User: What is the target, and what does the starting binder look like?
Target: MSKEQPNNPLHGIKLATILEELYLEYGWEELGYALNINAFKNNPTYKSSLKFLRTTPWAREKVEKFYLKNMID
Starting nanobody (VHH): QVQLQESGGGLVQPGGSLRLSCAASGDLSNVIAFGWYRQAPGHQRELVAVKYFSKRIEYTESVKGRFTISRDNARKMVYLQMNSLKPEDTAVYYCNADSRRLRGDIVEEENYWGQGTQVTVSS

The predicted pose of the binder on its target:
């Protein structure tokens, strides 16, 4: 179940923007290993990865947590 | 297009300090990182420091604890504070901007370079 929490510090930030920034900086290989997400290791594209995250709550949470830890000043 | 202009190089004694500056101009909207590289005669250009627009900063091992990269986004400036300088730090130092954008599923990358500024640490 992928649904935004009211007190999420990423409220108002689109998942598409989060993934784009991470992809441009890290690339799929580094993201796949850092997050332990096999879908990022198996010939990913931006479109397929975004769709995966929209339908896979555990992966979305990992990505959002990684973004907060590493990308937000 | 991105334009980069370095300044602040010079001659310094071992143990001394210098602060390099890099003024960035042009279209910076797709720049994801600024960096400093250096090249000594007879050597390949090597990474010194890179600062992403994220929290991520990377330094080559030989400068850790001595050099600090920083940015002033309002002034579009990038700095390299170099402390405890050694003769092996002698090189031409180059500012770099790494521009990346997503077109569909393809990353388009362009690297921009300044002209370089000479740092000489006399023994």
């Amino acid at each position: 179940m992928s649904k935004e929490q009211p007190n999420n510090p990423l409220h108002g930030i689109k998942l598409a923007t989060i993934l784009e920034e991470l992809y441009l900086e890290y690339g799929w290989e580094e993201l796949g290993y850092a997050l332990n997400i096999n879908a990022f290791k198996n010939n990913p594209t931006y479109k397929s990865s975004l769709k995966f995250l929209r339908t896979t709550p555990w992966a979305r949470e990992k990505v959002e947590k990684f973004y907060l830890k590493n990308m937000i000043d | 297009q991105v334009q980069l202009q370095e300044s602040g190089g010079g001659l310094v004694q071992p143990g001394g300090s210098l602060r390099l500056s890099c003024a960035a101009s042009g279209d910076l909207s797709n720049v994801i990182a600024f960096g400093w590289y250096r090249q000594a005669p007879g050597h390949q250009r090597e990474l010194v420091a890179v600062k992403y627009f994220s929290k991520r900063i990377e330094y080559t091992e030989s400068v850790k604890g001595r050099f600090t990269i920083s940015r002033d986004n309002a002034r579009k400036m990038v700095y390299l504070q170099m402390n405890s300088l050694k003769p092996e730090d002698t090189a031409v130092y180059y500012c770099n901007a790494d521009s990346r954008r997503l077109r569909g599923d393809i990353v388009e990358e362009e690297n921009y370079w300044g002209q370089g500024t000479q740092v000489t640490v006399s023994s």

Reply: The target is a DUF2132 domain-containing protein, or possibly one domain of it. The site is mostly helical, taking in target residues 20 to 30, 45 to 47 and 69 to 73, and the nanobody meets it with CDR2 and CDR3. Numbering runs sequentially along each chain rather than following an antibody scheme. All structures and binding outcomes here are computed, not measured.

User: What does the nanobody mutation D105E do?

Reply: D105E is predicted to improve binding and becomes the baseline. In CDR3, D105 packs against target T45 and hydrogen-bonds to the backbone of Y46 and K47. Glutamate keeps these contacts and adds packing on Y46, though a bond from its own backbone to Y23 is lost. The extra methylene probably lets the carboxylate sit more comfortably.

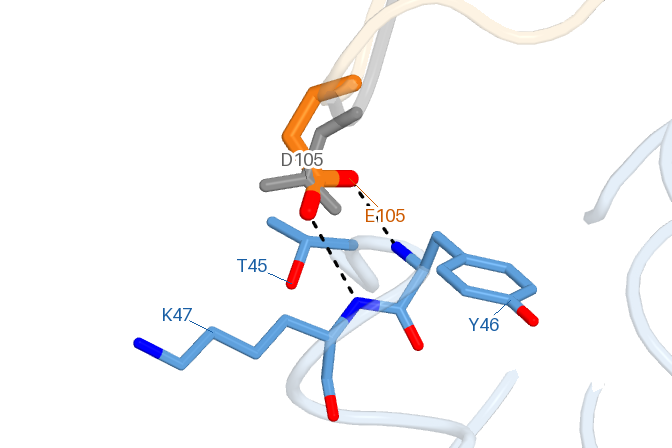
D105E beside target T45, Y46 and K47, with the old side chain gray, the new one orange and target residues blue. Here and below, any dashes link polar atoms that lie close in one sampled model; the text counts only contacts that most of the models share.

User: And R101E?

Reply: The calculation strongly disfavors R101E. This CDR3 arginine only grazes target L24, yet the variant has no reliable pose. The contacts don't explain that, though reversing the charge near an acidic surface may contribute.

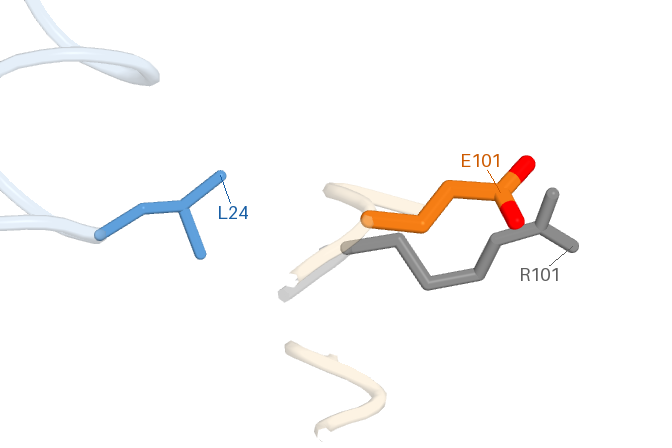
R101E laid onto the baseline pose, near target L24.

User: How does K55N fare?

Reply: K55N is predicted to destabilize the complex severely. From CDR2, K55 hydrogen-bonds to the backbone of target K69 and I72, pairs backbone to backbone with N70, and packs on N70 and D73. Asparagine yields no dependable pose, plausibly because it lacks the reach and charge to engage the carbonyls at this helix end.

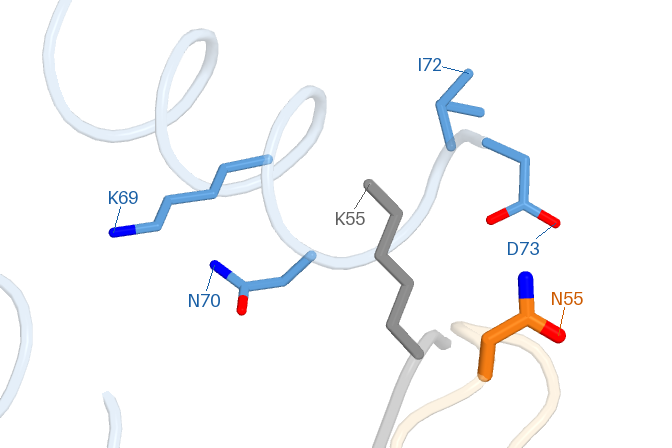
K55N laid onto the baseline pose, with target K69, N70, I72 and D73.

User: What about R100V?

Reply: Binding is predicted to be greatly impaired by R100V. R100, in CDR3, lies against target L24 and hydrogen-bonds to its backbone. A valine side chain cannot make that bond, which may be why the variant cannot be placed with confidence.

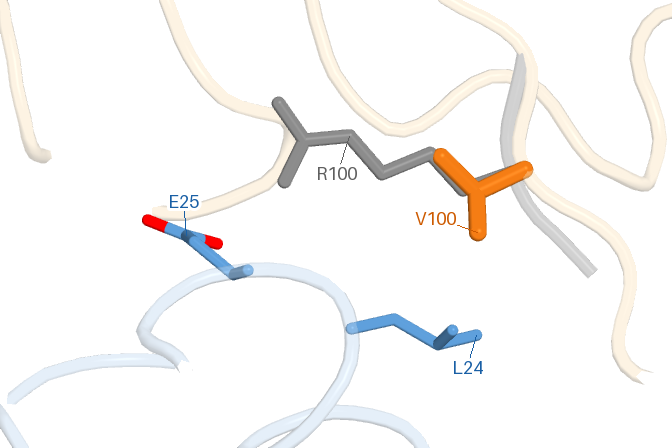
R100V laid onto the baseline pose, by target L24 and E25.

User: What happens with Y52H?

Reply: Y52H leaves predicted binding about the same, so the baseline keeps tyrosine. Both rings pack against target E25 from CDR2, suggesting that either flat surface serves.

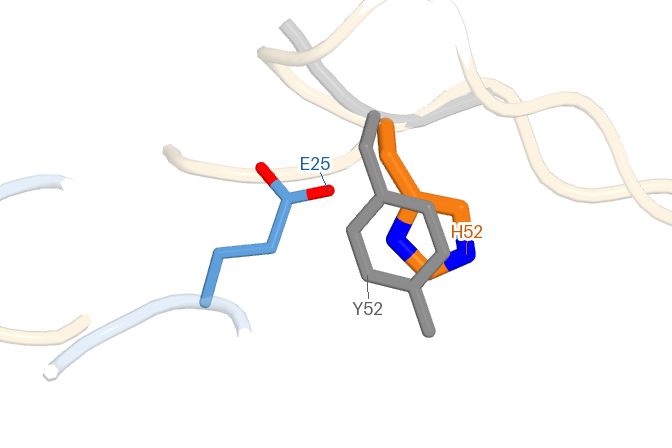
Y52H against target E25.

User: And L102M?

Reply: L102M is heavily disfavored by the calculation. In CDR3, leucine nestles against target E20, Y23 and Y46, whereas methionine gives no trustworthy pose. Both are hydrophobic, so leucine's compact, branched shape seems to matter.

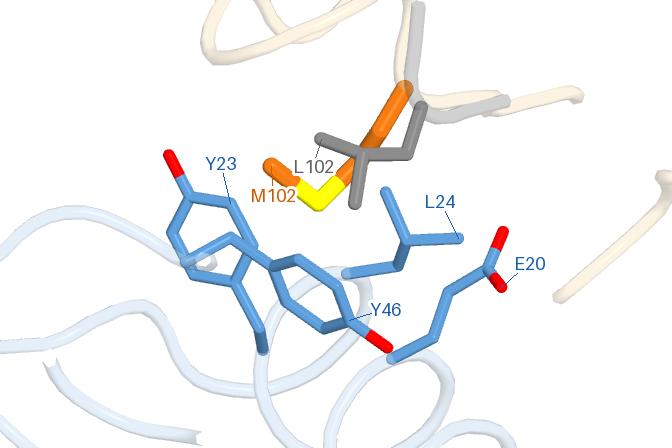
L102M laid onto the baseline pose, among target E20, Y23, L24 and Y46.

User: What does F53K do?

Reply: F53K is predicted to stabilize the complex substantially, and it joins D105E in the baseline. The CDR2 phenylalanine only brushes target E25 and M71. Lysine forms a salt bridge with E21 and packs on M71, while neighboring binder S54 gains a hydrogen bond to target Y26. A long, positively tipped side chain apparently suits a spot where an acid lies beside a hydrophobic residue.

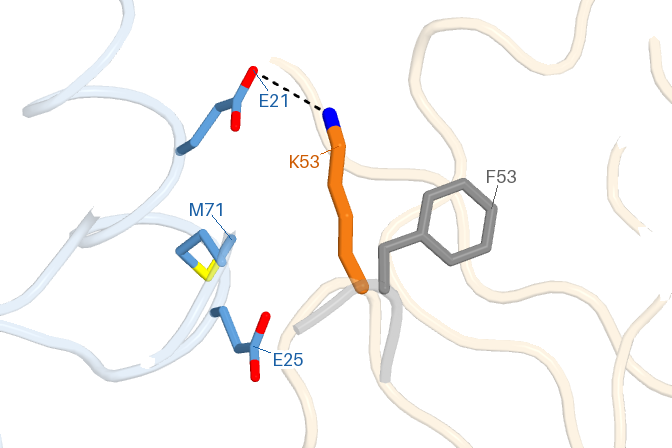
F53K with target E21, E25 and M71.

User: How about L102Q?

Reply: The calculation disfavors L102Q by a wide margin. Leucine's packing on target E20, Y23 and Y46 gives way to no reliable pose. Glutamine is polar and, like methionine, lacks leucine's shape, so it probably fits poorly against the tyrosines.

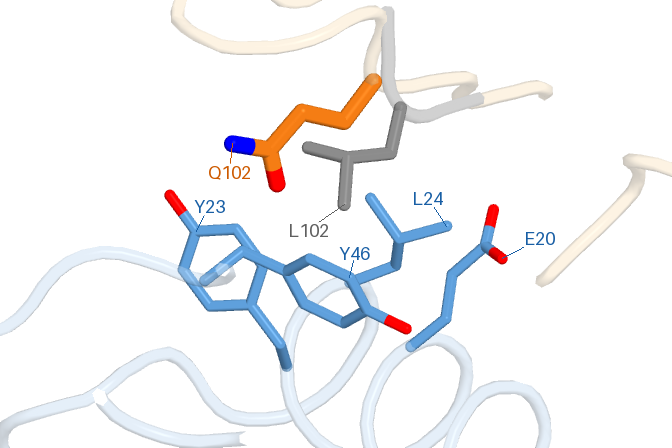
L102Q laid onto the baseline pose, among target E20, Y23, L24 and Y46.

User: And E105T?

Reply: E105T is predicted to impair binding. Glutamate packs on target T45 and Y46 and bonds to the backbone of Y46 and K47, but threonine holds no lasting contact. It is probably too short, and it lacks the carboxylate that both aspartate and glutamate offer to backbone NH groups.

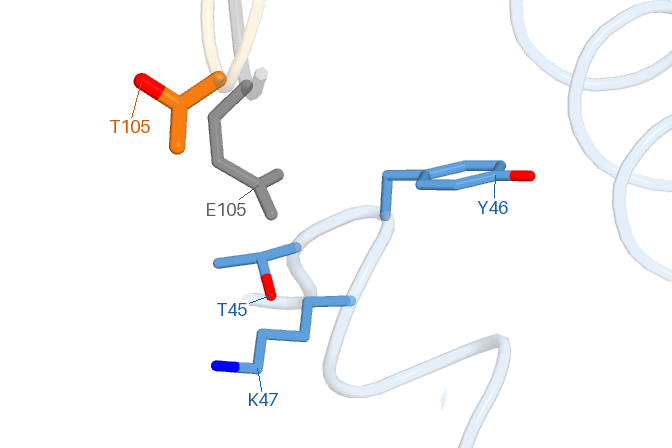
E105T beside target T45, Y46 and K47.

User: What comes of Y52S?

Reply: Y52S is predicted to destabilize the complex. Serine trades the ring's packing on target E25 for a hydrogen bond to it. Binder S54 now packs on E25, but loses its backbone bond to that residue and its packing on M71. Since histidine is tolerated, a ring here may help hold CDR2 in position.

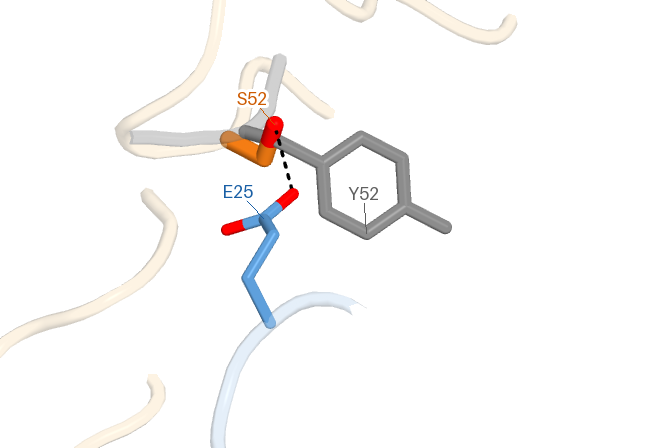
Y52S against target E25.

User: What about S54D?

Reply: S54D is strongly disfavored by the calculation. In CDR2, serine hydrogen-bonds to target E25 and Y26 and packs on M71. Aspartate keeps the Y26 bond and a backbone bond to E25, and packs on E25, Y26 and N70, but it sets its negative charge beside E25. Although binder K53 gains a backbone bond to E25, Y52 loses its packing and K55 loses its bonds to K69 and N70. Repulsion probably unsettles the loop.

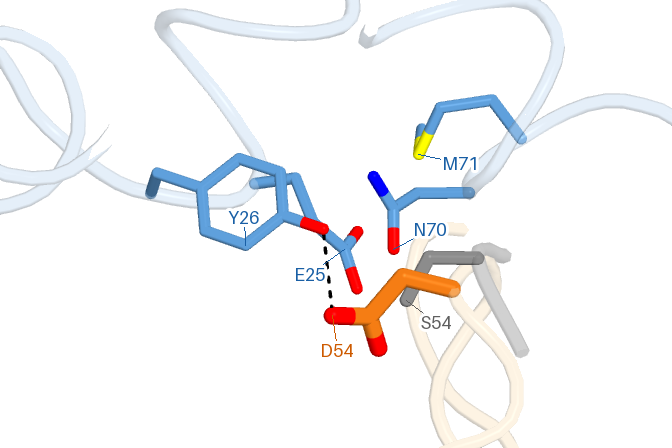
S54D with target E25, Y26, N70 and M71.

User: And R56Y?

Reply: Predicted binding is impaired by R56Y. This CDR2 arginine forms salt bridges with target E25 and E30 and rests on Y26, while tyrosine makes no consistent contact. A neutral ring seems a poor substitute for a positive charge between acids.

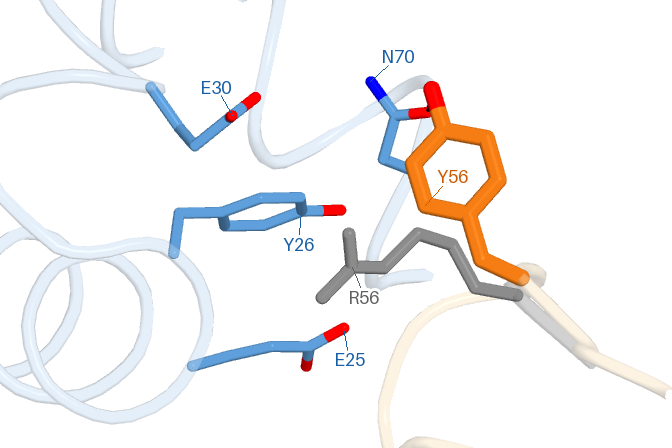
R56Y with target E25, Y26, E30 and N70.

User: How does I32V fare?

Reply: The calculation is essentially indifferent to I32V, and isoleucine stays. In CDR1, it just skims target E25, and valine skims L24 and E25. So peripheral a contact probably has little to lose from one methyl group.

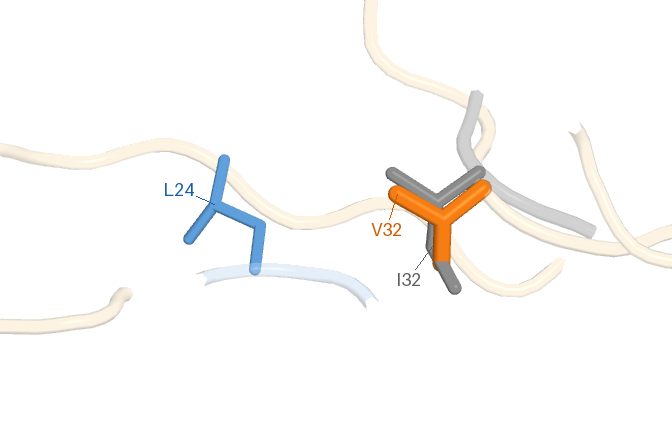
I32V near target L24.

User: What does S54Y do?

Reply: S54Y is disfavored by the calculation. Tyrosine gives up serine's bonds to target E25 and Y26, instead bonding to E21 and packing on E21, M71 and I72. Binder K53 loses its packing on M71, while K55 shifts its backbone pairing from N70 to M71 and packs on M71 and I72. The bulky ring appears to displace the loop, and the new contacts don't compensate.

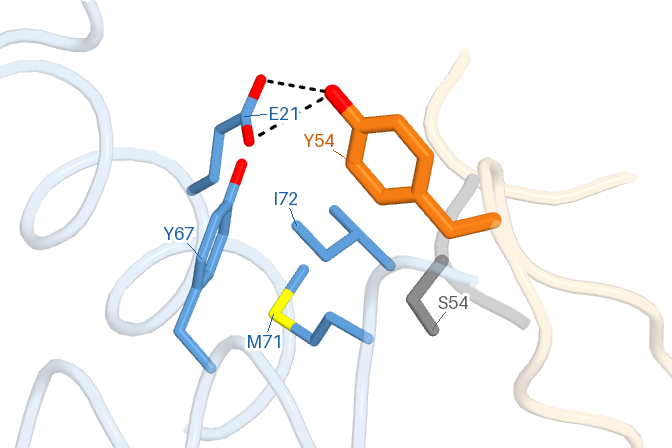
S54Y with the old binder laid onto the new pose, showing target E21, Y67, M71 and I72.

User: And S54H?

Reply: S54H is predicted to destabilize the complex. Histidine also drops the bonds to target E25 and Y26, bonding to E21 and the backbone of M71 while packing on M71. Binder K53 loses its M71 packing, and K55 its bonds to N70 and I72. Every replacement for serine disturbs K55, which suggests that this position needs to stay small.

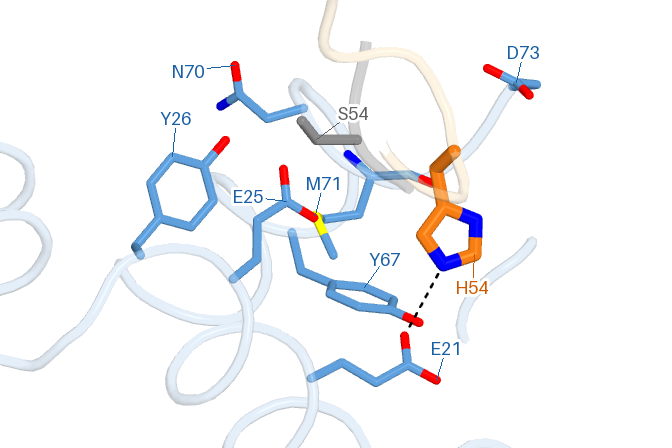
S54H with target E21, E25, Y26, Y67, N70, M71 and D73.

User: What about L102E?

Reply: L102E is predicted to impair binding severely. Where leucine packs on target E20, Y23 and Y46, glutamate produces no credible pose. Its charge may clash with E20, but the neutral replacements fare badly too, so losing leucine's fit is the likelier common cause.

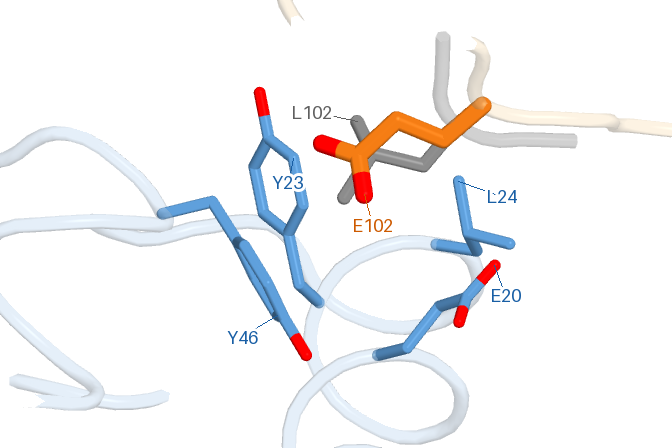
L102E laid onto the baseline pose, among target E20, Y23, L24 and Y46.

User: How does R100Y fare?

Reply: The calculation sharply disfavors R100Y. Tyrosine still packs on target L24 but loses arginine's hydrogen bond to its backbone, and binder S54 loses its bond to Y26. Together with the valine variant, this suggests that packing cannot replace arginine's charged, hydrogen-bonding tip.

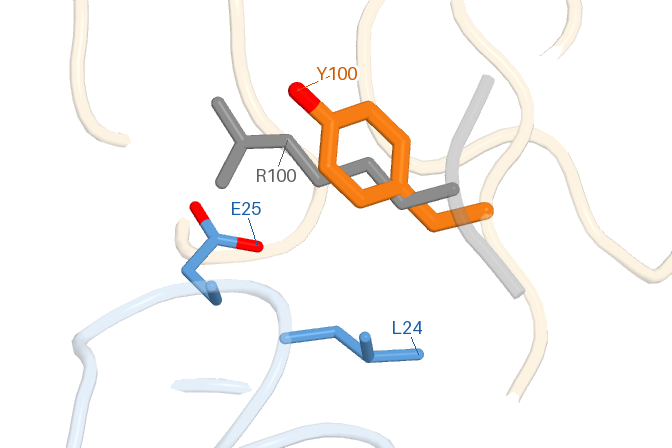
R100Y by target L24 and E25.

User: Which design comes out best overall?

Reply: The one carrying D105E and F53K. It is predicted to bind far better than the starting nanobody, and its modelled interface is moderately confident.
Final design: QVQLQESGGGLVQPGGSLRLSCAASGDLSNVIAFGWYRQAPGHQRELVAVKYKSKRIEYTESVKGRFTISRDNARKMVYLQMNSLKPEDTAVYYCNADSRRLRGEIVEEENYWGQGTQVTVSS

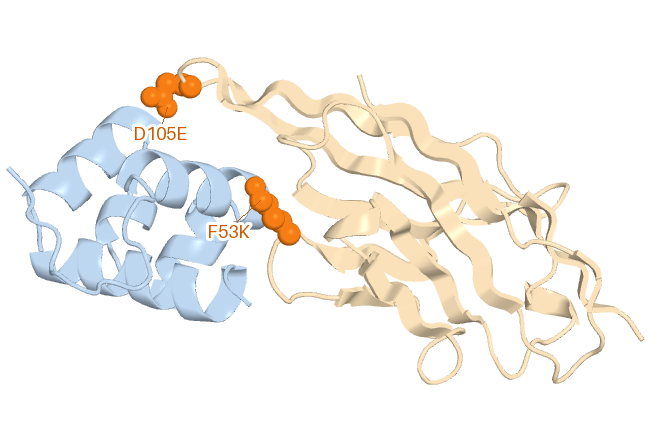
The final complex, with the target pale blue, the binder pale orange and the side chains that differ from the start as orange spheres.

User: So what does this target want from a binder?

Reply: The predictions favor long, positive side chains facing its acids and exposed backbone carbonyls: binder K53 at target E21, R56 at E25 and E30, K55 at K69 to I72, and R100 at L24. Within CDR2, they also favor a ring at 52 and a small serine at 54 that bonds to target E25 and Y26.

In CDR3, they favor leucine at 102 against target Y23 and Y46, and an acid at 105, preferably glutamate, for the backbone of Y46 and K47. Binder V107 also packs on target Y23 and L24, but is untested. The changes to avoid, by these predictions, are acids at binder positions 54, 101 and 102, bulk at 54, loss of the ring at 52, removal of the interface's positive charges, and even a conservative swap of L102.